Biochemist: A lone phenylalanine sits among the mostly small side chains of this site, on a WD40 repeat domain-containing protein from Aphanizomenonaceae.

The target sequence is EQFTLEGHSSRVYAVAVTADNQRVISGSSDNTVKVWNLQTGEEQFTLEGHSSLVTAVAVTADNQRVISGSDDKTVKVWNLQTGEEQFTLEGHSSRVYAVAVTADNQRVISGSLDNTVKVWNLQTGEEIATFTGDSDFLSCAVALPNQFTDTLTIVAGDAGGMVHFLKLENGGE

The starting minibinder is NSNLSPEEMLERMGESGKRAIKEAKENGEDPFEYFLAIRTVISKVAEKVGLEELGEKMLDEFEEMMDEQ

How do they meet?

Structural biologist: Two binder helices lie across the target's strands and adjoining loops. That phenylalanine, Phe165, touches both, through Ala20 on the first helix and Tyr34 and Ile38 on the second. Every structure and outcome here comes from computation, with no measurement behind it.

Biochemist: What does N1D do at the binder's amino terminus?

Structural biologist: Asn1 only brushes the target's Ala159 and Gly160. Predicted affinity is essentially unchanged. The aspartate finds no lasting partner, which may be why its charge matters little. The starting design remains the template, the best design so far and the one that receives the next substitution.

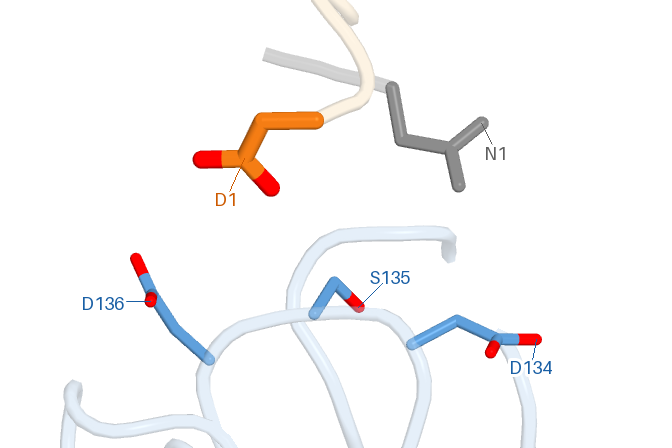
N1D near target Asp134, Ser135 and Asp136, with the old side chain overlaid in gray, the new one orange and target residues blue. Here and below, any dashes link polar atoms that lie close in one sampled model; only those that persist from model to model count as bonds in the text.

Biochemist: And G17H, in the first helix?

Structural biologist: Gly17 grazes the target's Val163. With histidine, predicted affinity decreases sharply, and the binder cannot be placed reliably. I infer that the helix passes too close to the strand to admit a ring.

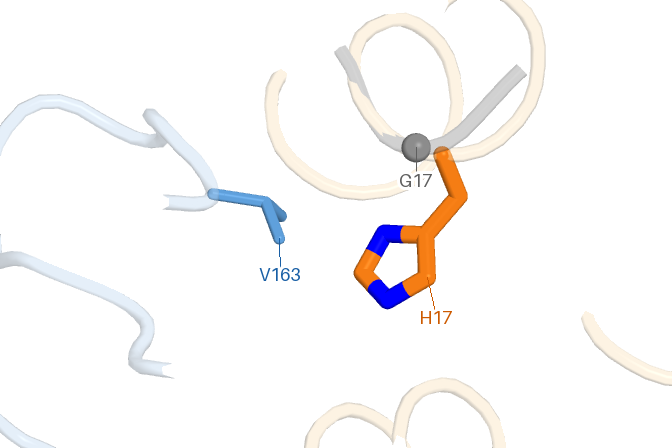
G17H beside target Val163.

Biochemist: What about M13Q, one turn earlier?

Structural biologist: Met13 rests against the target's Gly157 and Gly161, and its backbone hydrogen bonds to that of Gly161. This variant has far lower predicted affinity and no dependable binding geometry. Glycines leave a shallow surface that flexible, nonpolar methionine can cover, whereas a polar amide is probably costly to bury there.

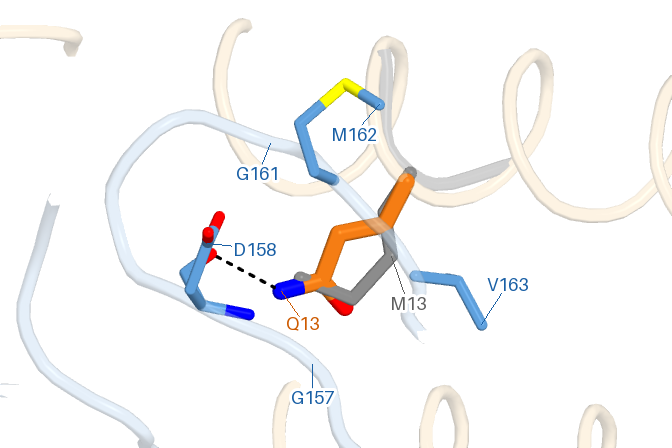
M13Q among target Gly157, Asp158, Gly161, Met162 and Val163.

Biochemist: Back at the terminus, how does N1Y fare?

Structural biologist: Asn1 has just its glancing contact with the target's Ala159 and Gly160. Predicted affinity decreases. Like aspartate, tyrosine makes no steady contact, so the contacts don't explain the difference.

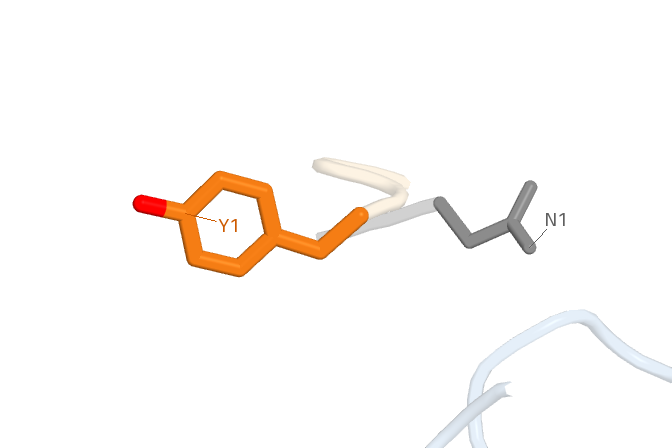
N1Y with the old binder overlaid on the new pose and no target residue close enough to draw.

Biochemist: What happens with E33R, in the second helix?

Structural biologist: Glu33 makes a backbone-to-backbone hydrogen bond with the target's Leu144. Predicted affinity increases, and this variant becomes the template. Arginine keeps that bond, adds hydrogen bonds to the Leu144 backbone and to Thr153, and lies against Leu144 and Asn146. The binder's Tyr34 loses its hydrogen bond to target Lys167, but a long side chain that both packs and donates hydrogen bonds seems to outweigh that.

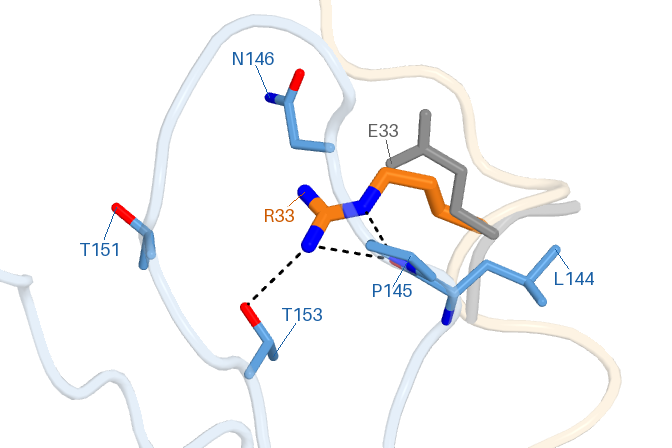
E33R with target Leu144, Pro145, Asn146, Thr151 and Thr153.

Biochemist: How does M13Q behave with Arg33 present?

Structural biologist: Met13 still covers the target's Gly157 and Gly161. Predicted affinity is lower again, though the drop is smaller. This time there is a pose to read: glutamine keeps the glycine contacts, touches Val163 and hydrogen bonds to the Asp158 backbone, while binder Ser2 bonds to the backbone of target Ala159. Extra polar bonds apparently don't replace methionine's nonpolar cover.

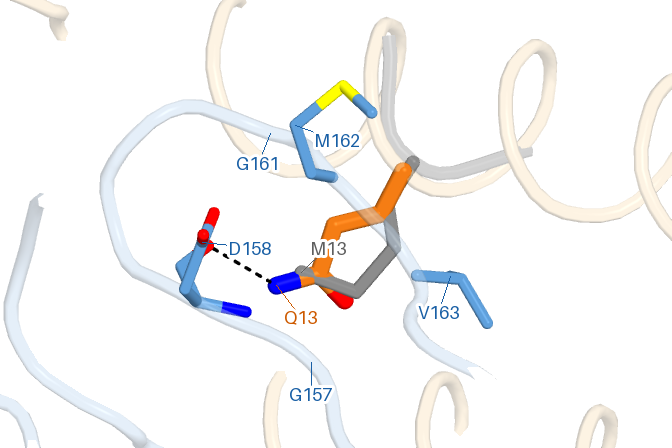
M13Q in the Arg33 template, with target Gly157, Asp158, Gly161 and Val163.

Biochemist: And S16Q?

Structural biologist: Ser16, in the first helix, sits against the target's Met162 and Val163 and hydrogen bonds to the Val163 backbone. The substitution lowers predicted affinity. Glutamine retains the packing but loses the bond, probably because it is too long for so near a partner. The salt bridge from binder Glu29 to target Lys167 also goes, and new contacts from the binder's Arg12 and Met13 don't compensate.

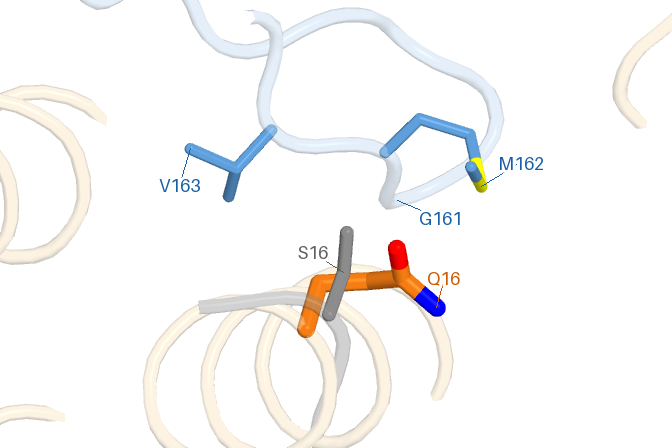
S16Q against target Gly161, Met162 and Val163.

Biochemist: Y34H exchanges one ring for another. What follows?

Structural biologist: Tyr34 spans the target's Ala143, Thr153 and Phe165. Predicted affinity decreases steeply, and no trustworthy arrangement of the complex emerges. Histidine is smaller and more polar, so it likely covers this patch poorly. The bond to Lys167 is already absent from the template, which points toward lost packing.

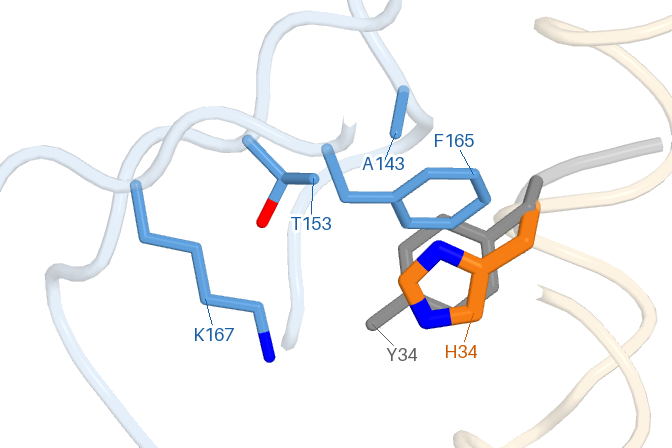
Y34H with target Ala143, Thr153, Phe165 and Lys167.

Biochemist: What about V45S, farther along the second helix?

Structural biologist: Val45 leans on the target's Leu138. Predicted affinity is higher with serine, which joins Arg33 in the template. It still touches Leu138 and adds a hydrogen bond to Ser139, so a small hydroxyl seems well matched to this partly polar spot. Elsewhere, binder Met9 gains contact with target Gly161, and binder Lys48 bonds to the backbone of target Thr55. Those shifts may contribute too.

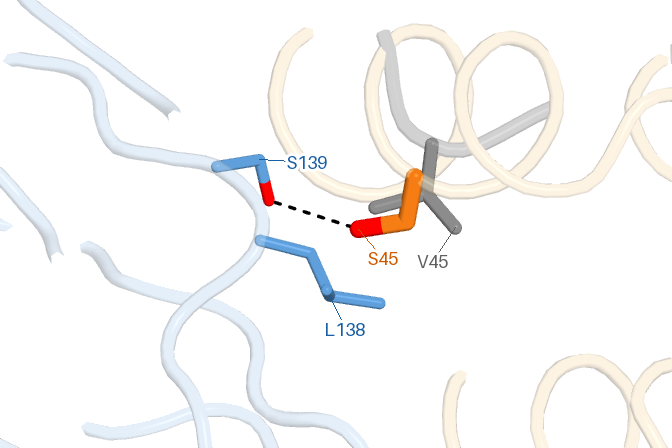
V45S beside target Leu138 and Ser139.

Biochemist: And serine in place of the arginine, R33S?

Structural biologist: Arg33 lies along the target's Leu144 and Asn146, bonding to the Leu144 backbone through both its side chain and main chain. Predicted affinity decreases. Serine keeps only the main-chain bond. Binder Tyr34 regains its bond to Lys167 and binder Ala37 touches Ala143, but arginine's reach appears to be worth more, consistent with its advantage over glutamate.

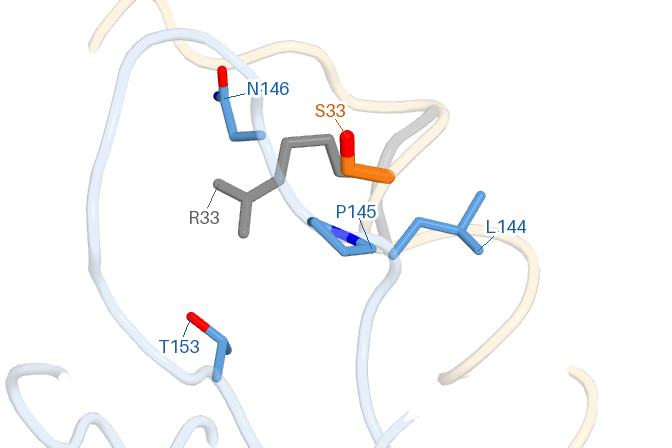
R33S with target Leu144, Pro145, Asn146 and Thr153.

Biochemist: What does F32W do next door?

Structural biologist: Phe32 rests on the target's Leu144. Tryptophan increases predicted affinity and is carried forward with Arg33 and Ser45. Yet it only skims Leu144, so the contacts don't account for the gain.

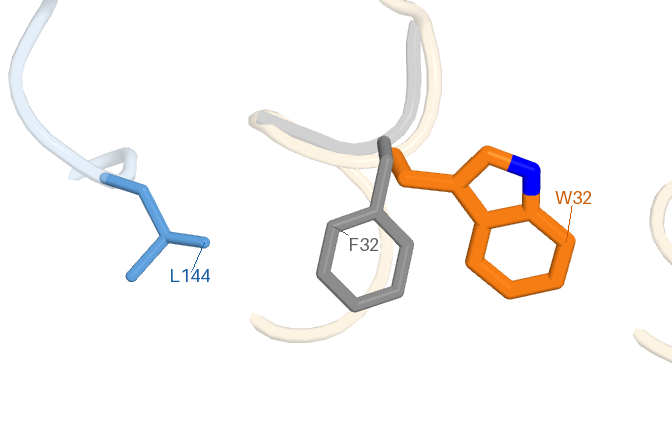
F32W near target Leu144.

Biochemist: How about A20I, in the first helix?

Structural biologist: Ala20 presents its methyl group to the target's Phe165. Predicted affinity is much lower for this variant. Isoleucine touches both Val163 and Phe165, and binder Ala37 picks up target Ala141. More contact needn't mean a better fit: a branched side chain probably crowds a space that suits alanine.

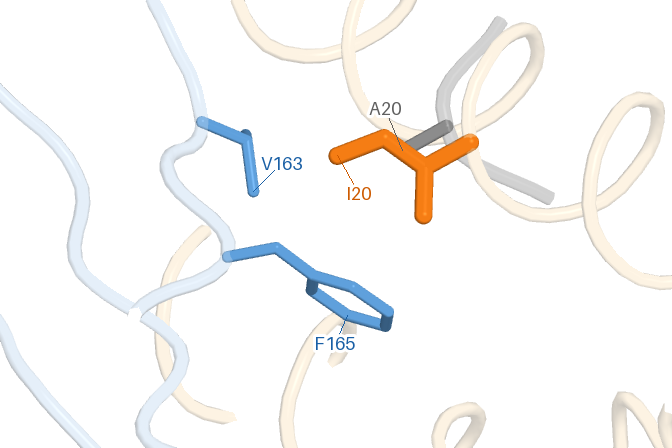
A20I against target Val163 and Phe165.

Biochemist: And I38Y, on the other helix?

Structural biologist: Ile38 also meets the target's Phe165. There is a large decrease in predicted affinity. Tyrosine reaches Val163 as well, and some contacts appear elsewhere, but the binder's first helix suffers. Met13 loses its backbone bond to target Gly161, and Ser16 loses both its contact with Met162 and its bond to Val163. The bulky ring plausibly pushes that helix out of position.

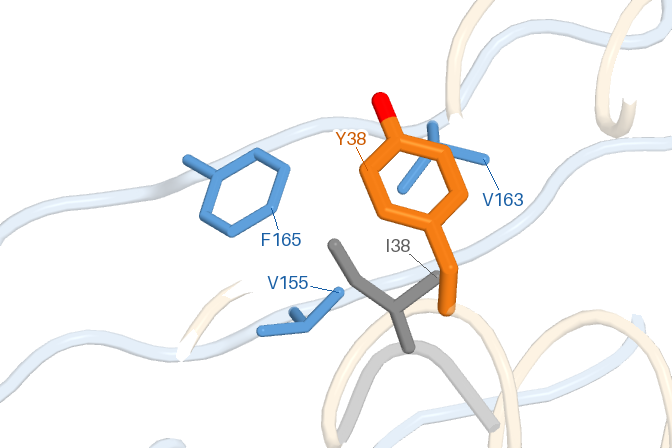
I38Y with target Val155, Val163 and Phe165.

Biochemist: What does A24I change?

Structural biologist: Ala24, late in the first helix, hardly reaches the target's Phe165. Predicted affinity is lower with isoleucine. It does settle against the ring, but binder Glu29 loses its salt bridge to target Lys167. The added bulk may displace the binder loop that carries Glu29.

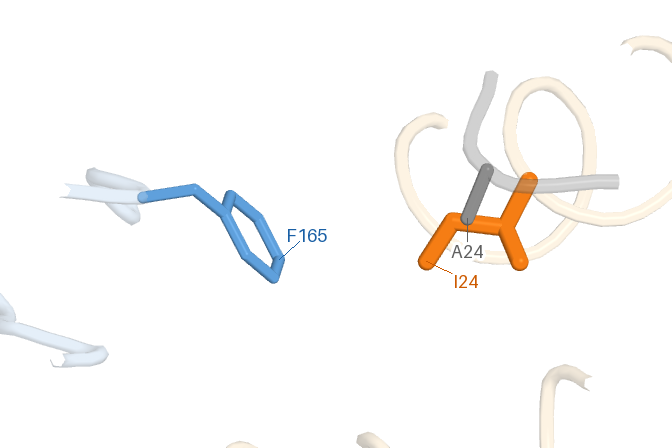
A24I beside target Phe165.

Biochemist: K48R keeps the positive charge. How does it fare?

Structural biologist: Lys48, in the second helix, lies against the target's Tyr97 and hydrogen bonds to the backbones of Thr55 and Tyr97. Predicted affinity decreases. Arginine makes the same contacts, so they leave the result unexplained.

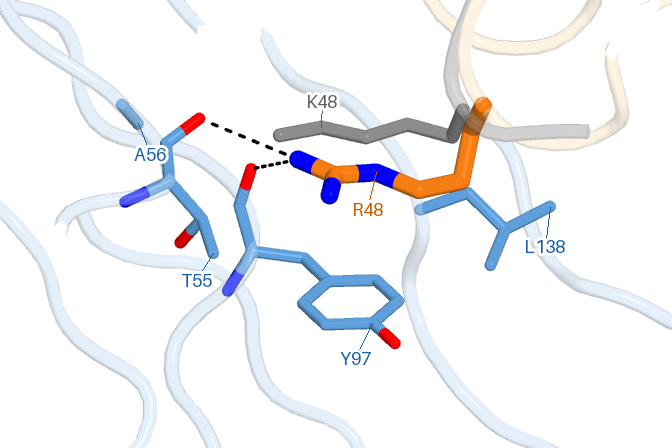
K48R with target Thr55, Ala56, Tyr97 and Leu138.

Biochemist: And V41L?

Structural biologist: Val41, also in the second helix, nestles among the target's Ser139, Cys140, Val155 and Ala156, with a backbone hydrogen bond to Ser139. Leucine gives far lower predicted affinity, and the binder's placement becomes uncertain. The hollow is probably too shallow for the longer side chain.

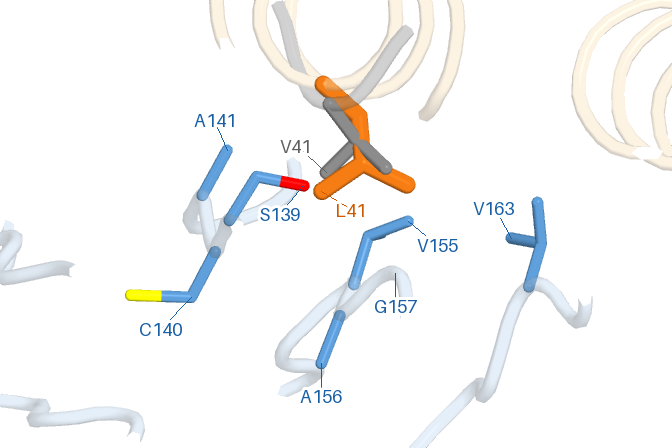
V41L among target Ser139, Cys140, Ala141, Val155 and Ala156.

Biochemist: Which design comes out best overall?

Structural biologist: The F32W/E33R/V45S variant, whose modelled interface is confident and whose predicted affinity is far higher than the starting design's.

Its sequence is NSNLSPEEMLERMGESGKRAIKEAKENGEDPWRYFLAIRTVISKSAEKVGLEELGEKMLDEFEEMMDEQ

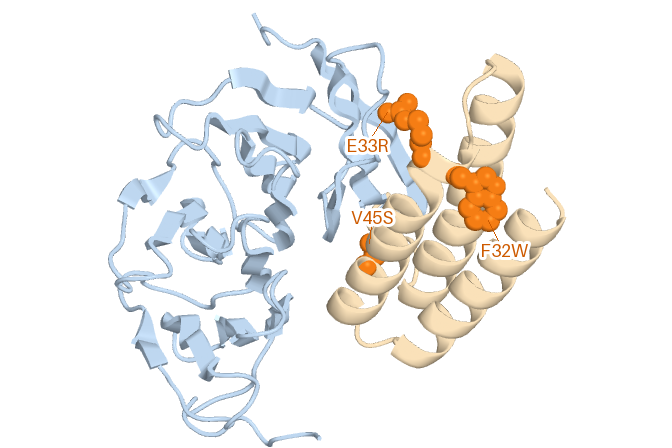
The final complex, with the target pale blue, the binder pale orange and the F32W/E33R/V45S side chains as orange spheres.

Biochemist: So what does this target want from a binder?

Structural biologist: The predictions favor a closely fitted, largely nonpolar center. The binder's Met13 covers target Gly157 and Gly161, its Val41 fills the hollow by Cys140 and Val155, and its Ala20, Tyr34 and Ile38 surround Phe165. Where the first helix faces the strands, they favor the small Gly17, Ala20 and Ala24 over the larger residues tried.

Around that center, they favor hydrogen bond donors of suitable length: short Ser16 for the target's Val163 backbone, short Ser45 for Ser139, long Arg33 for the Leu144 loop, and Lys48 for the Thr55 and Tyr97 backbones. Tryptophan is preferred at binder position 32, for unclear reasons.

They argue against added bulk at binder positions 16, 17, 20, 24, 38 and 41, and against the more polar replacements tried for Met13 and Tyr34. Tyrosine at position 1 and arginine at 48 are also disfavored. On this surface, predicted affinity appears to depend more on how well a side chain fits than on how many neighbors it touches.